# Interface changes in a minibinder against a hydrogenase maturation protease

The target was a hydrogenase maturation protease from Betaproteobacteria, or possibly one domain of it. The binding site comprised a largely nonpolar helical surface and its neighbouring loops, which a 90-residue minibinder faced with its first and third helices.

Target sequence: MVAARILCIGNRFVGGDDFGPRVYDTLAGMERPADVEIVDGGLAGLNLLRFLEDGRPVVFVDAVSGFASIGEITVIDGDTVARQTNGSFGHEAGLPFLLSVLPAVVDNPPPRIRLVGCEGGASDGAVLDAARLSLQLALEAG

Starting binder sequence: PSEEEKNATKLAQLEPAVVIFKEKLAKVEEEWKRRGKKGDPKKFEEDKKEIEDLFKKFEEEKLEMNAEEFRLFGKEIAMKIFAMIEEFIN

All structures and binding effects described here were computed, and none was measured. Each round changed the parent, meaning the best design up to that point. Target residues are identified as such, and all others belong to the binder.

## The two contacting helices

Round 1 changed Leu14 to Asn and Glu31 to Lys in the first helix. Leu14 had grazed target Ala104, while Glu31 had rested against target Phe89. With these changes, the binder was predicted to grip the target far worse, and the parent was kept. No reliable complex emerged to show which change was responsible.

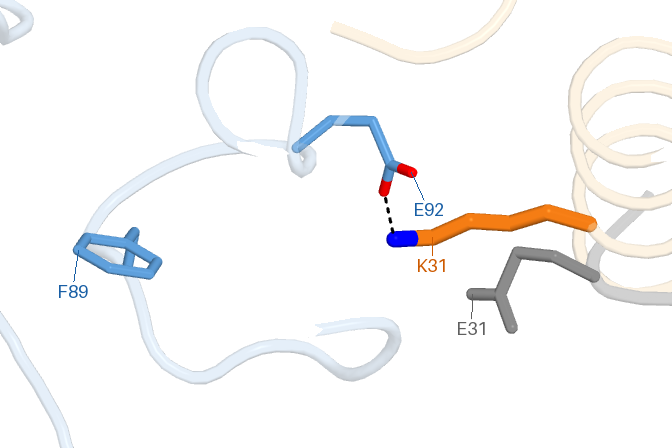
Glu31 to Lys near target Phe89 and Glu92, with the old side chain gray, the new one orange and target residues blue. Each close-up shows one of several predicted models, with close polar atoms joined by dashes; only those that persist from model to model count as bonds in the text.

Round 2 changed Lys24 to Pro and Phe82 to Ser. Lys24 had touched target Phe89 and Phe97, and Phe82, in the third helix, had met target Gly45, Leu46, Gly94, Phe97 and Leu98. With both changes present, the modelled hold loosened greatly, leaving no dependable pose. Proline may have disrupted the first helix, and serine probably left a nonpolar hollow unfilled.

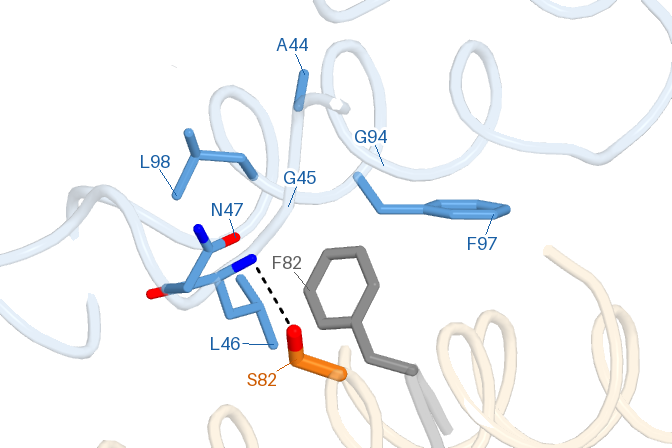
Phe82 to Ser among target residues including Gly45, Leu46, Phe97 and Leu98.

Round 3 changed Lys37 to Phe, in a loop without stable target contact, and Met79 to Lys, where methionine had touched target Leu46. For this variant, predicted affinity improved, and both changes were carried forward. Lys79 still touched target Leu46 and Phe37 made no lasting contact, so the contacts did not explain the gain.

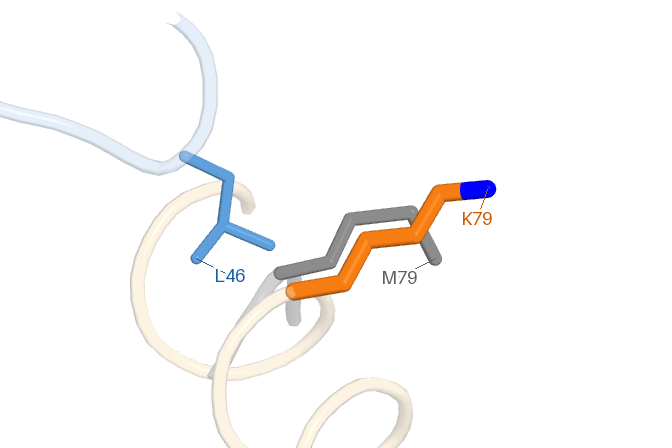
Met79 to Lys beside target Leu46.

Round 4 changed Lys27 to Glu and Ala78 to Leu. Lys27 had hydrogen-bonded to the backbone of target Thr85 and lain against target Phe89, while Ala78 had touched target Leu46. The variant was predicted to be affinity-enhancing and became the parent. Glu27 only skimmed the target, but Leu78 reached target Leu46, Phe97 and Val105, and Lys10, Gln13 and Leu14 settled against target Ala104. Fuller nonpolar packing by leucine plausibly outweighed contacts lost elsewhere, although neither change was tested alone.

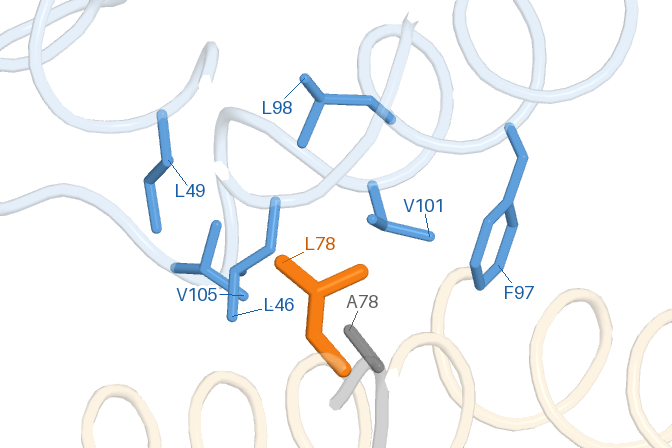
Ala78 to Leu among target residues including Leu46, Phe97 and Val105.

## The face opposite target Phe89 and Phe97

Round 5 changed Lys24 to Leu and Glu27 to Tyr. Lys24 had rested on target Phe97, and Glu27 had brushed the target stretch from Thr85 to Phe89. With this pair, the binder was expected to grip far worse. Both new residues reached target Phe89, but Phe21 and Leu78 lost target Phe97, and Ile20 lost target Ser100. Contacts at the edge may have come at the expense of central packing.

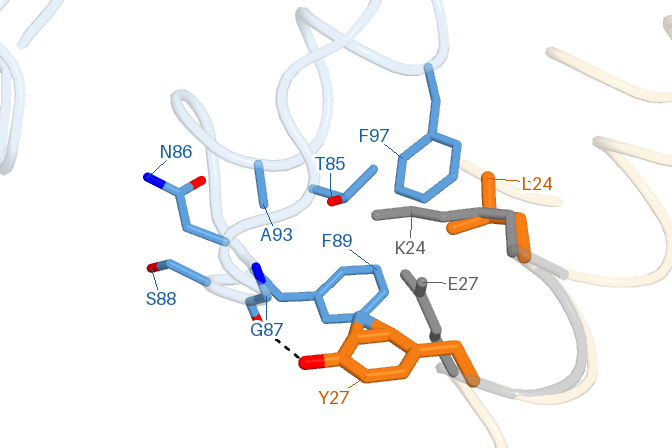
Lys24 to Leu and Glu27 to Tyr near target Gly87, Phe89 and Phe97.

Round 6 changed Val28 to Ile and Lys49 to Gln. Val28 had lightly touched target Phe89, whereas Lys49, in the second helix, had no stable target partner. With both changes present, the predicted hold stayed about the same, and the parent was retained. Ile28 met target Phe89 more fully, apparently to little effect, and Gln49 remained unengaged.

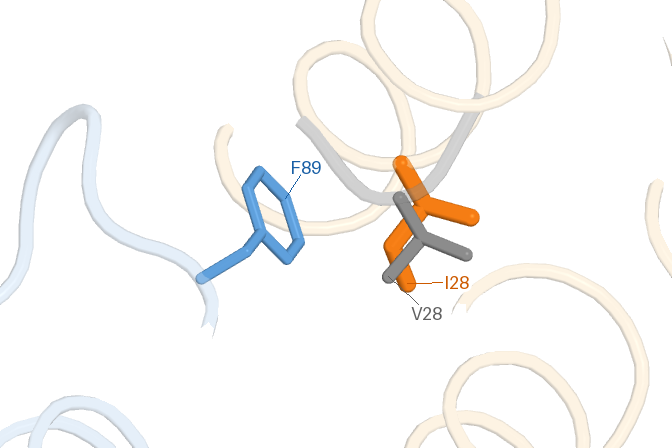
Val28 to Ile beside target Phe89.

Round 7 changed Gln13 to Glu and Glu27 to Arg. Gln13 had contacted target Pro103 and Ala104, and Glu27 had made only glancing contacts. For this variant, computed affinity held roughly steady, and neither change was kept. Glu13 retained only target Pro103, while Arg27 lay against target Asn86 and Phe89. The two effects may have been small or may have cancelled.

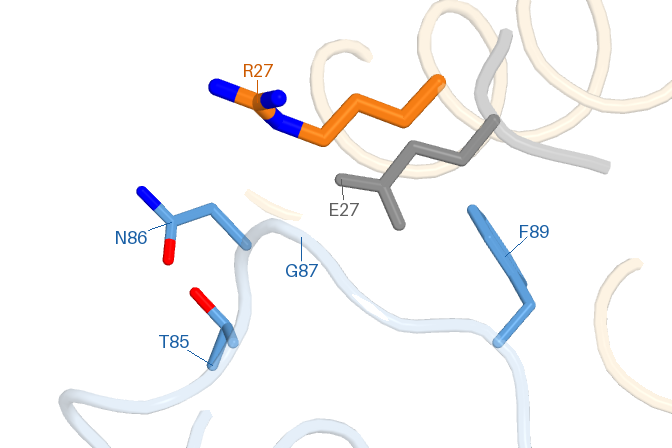
Glu27 to Arg near target Thr85, Asn86, Gly87 and Phe89.

Round 8 changed Phe21 to Met and the loosely engaged Glu27 to Leu. Phe21 had bridged target Phe97 and Val101. The variant was modelled as affinity-preserving, so the parent stood. Met21 kept target Phe97, Leu78 picked up target Val101, and Leu27 met target Phe89. A flexible nonpolar side chain seemed an adequate substitute for the ring, perhaps because neighbouring packing compensated.

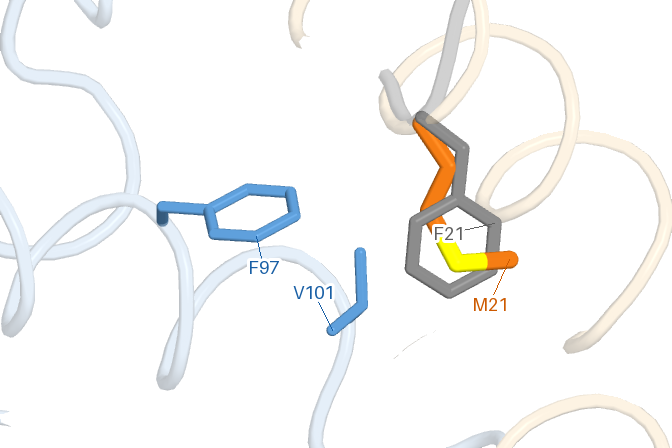
Phe21 to Met beside target Phe97 and Val101.

## The rims and the nonpolar centre

Round 9 changed Arg35 to Gln, Arg71 to Lys and Phe88 to Leu. Arg35 had grazed target Phe89, Arg71 had lain along target Val105 to Asp107 with a salt bridge to the aspartate, and Phe88 had lacked stable contact. With these changes, the binder was predicted to grip better, and all three passed into the parent. Gln35 made no lasting contact, Lys71 preserved the arginine's interactions, and Leu88 and Ile85 engaged target Phe89. Gln13 also gained a hydrogen bond to target Asn108. Better enclosure of target Phe89 may have helped, but the contributions could not be separated.

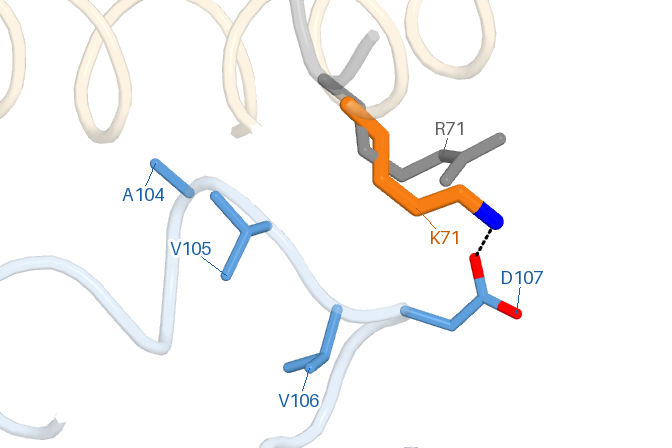
Arg71 to Lys beside target Ala104, Val105, Val106 and Asp107.

Round 10 changed Phe21 to Pro, Lys24 to Glu and Glu31 to Tyr. Between them, the old residues had covered target Phe89, Phe97 and Val101. With all three changes present, the computed hold loosened sharply, and the binder could not be placed with confidence. A proline in mid-helix was a likely cause, though either other change could have contributed.

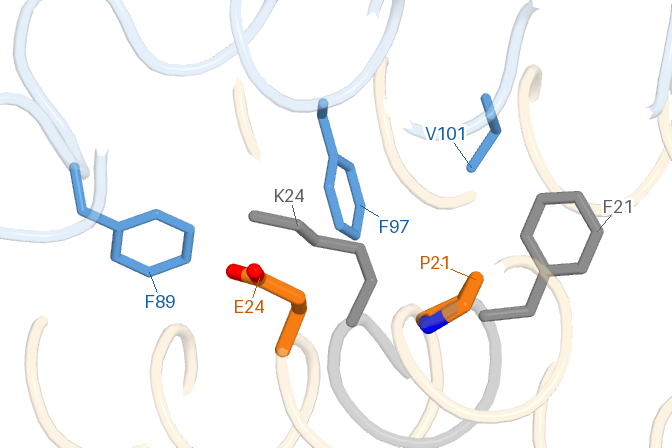
Phe21 to Pro and Lys24 to Glu near target Phe89, Phe97 and Val101.

Round 11 changed Ala17 to Met, Glu27 to Arg and Leu78 to Asp. Ala17 had touched target Val101, Glu27 had no persistent contact in this parent, and Leu78 had met target Leu46, Phe97 and Val105. For this variant, predicted affinity declined steeply, with no reliable pose. Since Arg27 had been tolerated earlier, the likelier causes were burial of a charge at position 78 and crowding at position 17.

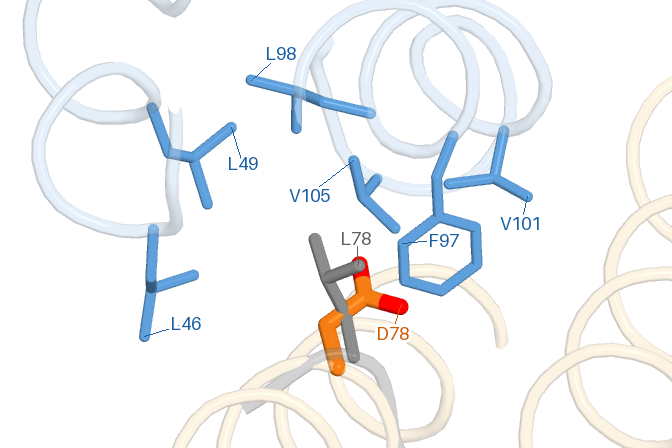
Leu78 to Asp, with the variant laid onto the parent's pose, near target Leu46, Phe97 and Val105.

## The contacts around target Ala104 and Phe89

Round 12 changed Leu14 to His and Leu88 to Val, whose leucines had touched target Ala104 and Phe89, respectively. The variant was predicted to be strongly affinity-lowering. Val88 still reached target Phe89, but His14 made no stable contact, and Lys10 lost its hydrogen bonds to the backbone of target Pro103 and Val106. This suggested that the more polar histidine had unseated that end of the first helix.

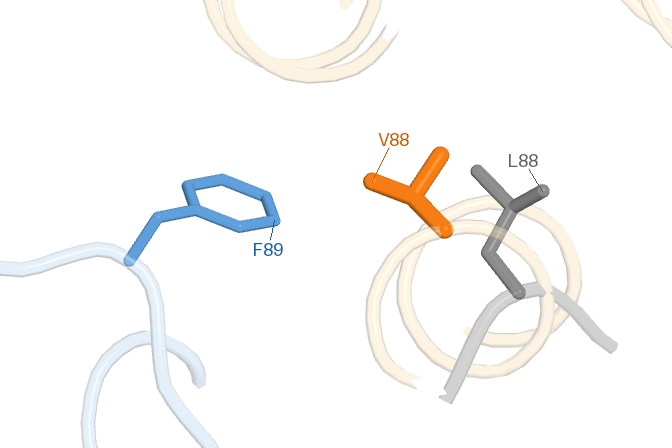
Leu88 to Val beside target Phe89.

Round 13 changed Phe70 to Val and Glu86 to Gln in the third helix. Phe70 had only brushed target Ala104, and Glu86 had no regular target partner. With these changes, the binder was expected to grip about as well as the parent, which was kept. The new residues were similarly peripheral, which probably explained the tolerance, although Ile89 lost contact with target His91.

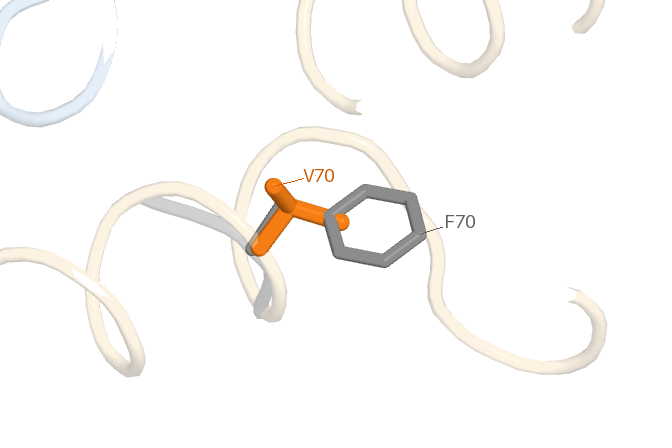
Phe70 to Val, with no target residue near enough to be drawn.

Round 14 changed Ala17 to Gly and Glu31 to Asp, shortening residues that had touched target Val101 and Phe89, respectively. With both changes present, the modelled hold loosened greatly. Gly17 scarcely reached target Val101, Asp31 lost its contact, and Lys10, Gln13 and Leu14 came off target Ala104. Shorter reach and the lower helix propensity of both replacements were plausible causes.

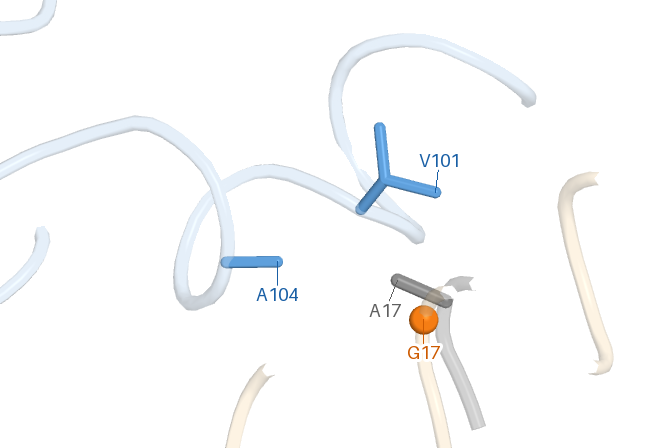
Ala17 to Gly near target Val101 and Ala104.

Round 15 changed Lys24 to Phe and Trp32 to Tyr. Lys24 had lain on target Phe97, while Trp32 had no sustained target contact. For this variant, computed affinity declined. Tyr32 stayed unengaged and Phe24 met target Phe89 and Phe97, but Ile85 and Leu88 lost target Phe89. As with leucine earlier, a hydrophobic residue at position 24 may have disturbed existing packing.

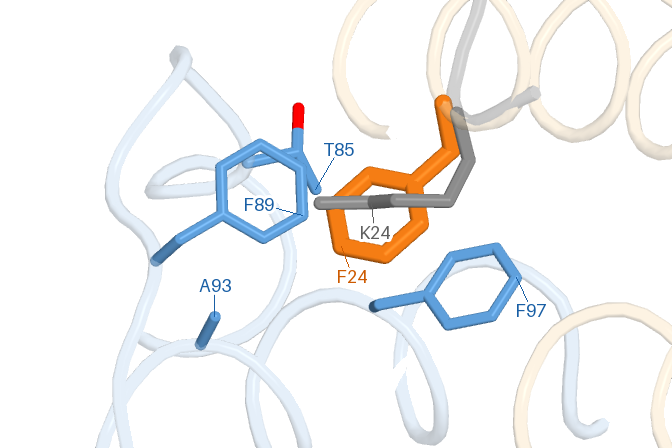
Lys24 to Phe near target Thr85, Phe89, Ala93 and Phe97.

Round 16 changed Ala17 to Glu and Leu88 to Phe, at positions that had touched target Val101 and Phe89, respectively. The variant was modelled as strongly affinity-lowering. Glu17 lay against target Pro103 and Ala104 instead, Lys10 lost its hydrogen bonds to the target backbone, and Phe88 made no lasting contact. Because earlier parents had carried Phe88, a poor fit of the larger, charged glutamate seemed the main cause.

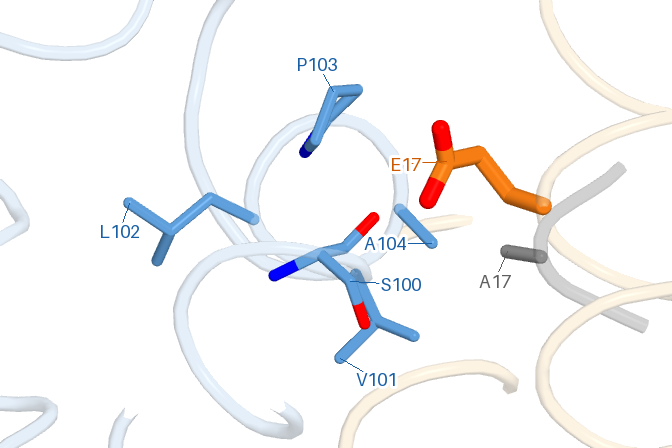
Ala17 to Glu near target Val101, Pro103 and Ala104.

## The interface as a whole

The best design was the parent established in round 9, which had a confidently modelled interface and was predicted to bind far better than the start. It carried Lys27 to Glu, Arg35 to Gln, Lys37 to Phe, Arg71 to Lys, Ala78 to Leu, Met79 to Lys and Phe88 to Leu.

Final binder sequence: PSEEEKNATKLAQLEPAVVIFKEKLAEVEEEWKRQGFKGDPKKFEEDKKEIEDLFKKFEEEKLEMNAEEFKLFGKEILKKIFAMIEELIN

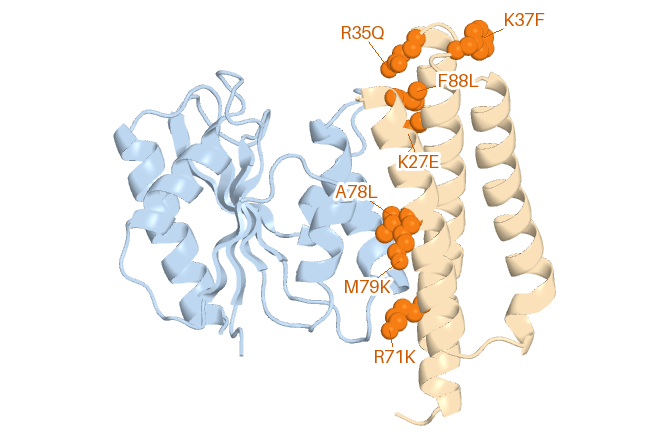
The final complex, with the target pale blue, the binder pale orange and side chains that differ from the start as orange spheres.

The predictions favored a nonpolar centre, with Ile20, Phe21 (or methionine), Leu78, Ile81 and Phe82 covering target Leu46, Phe97, Val101 and Val105. Beside it, they favored a small alanine at position 17 and leucine at position 14. At one rim, Lys10 and Gln13 supplied hydrogen bonds, and Lys71 and Lys75 paired with target Asp107 and Glu53. At the other, Glu31 and the aliphatic Val28, Ile85, Leu88 and Ile89 surrounded target Phe89, while position 27 accepted varied side chains.

Every variant that replaced Leu14, Ala17, Lys24 or Glu31 had weaker predicted binding, although each also carried other changes. The predictions thus favored keeping these residues and avoiding proline in the first helix, small polar or acidic side chains at positions 78 and 82, and added hydrophobic bulk at position 24.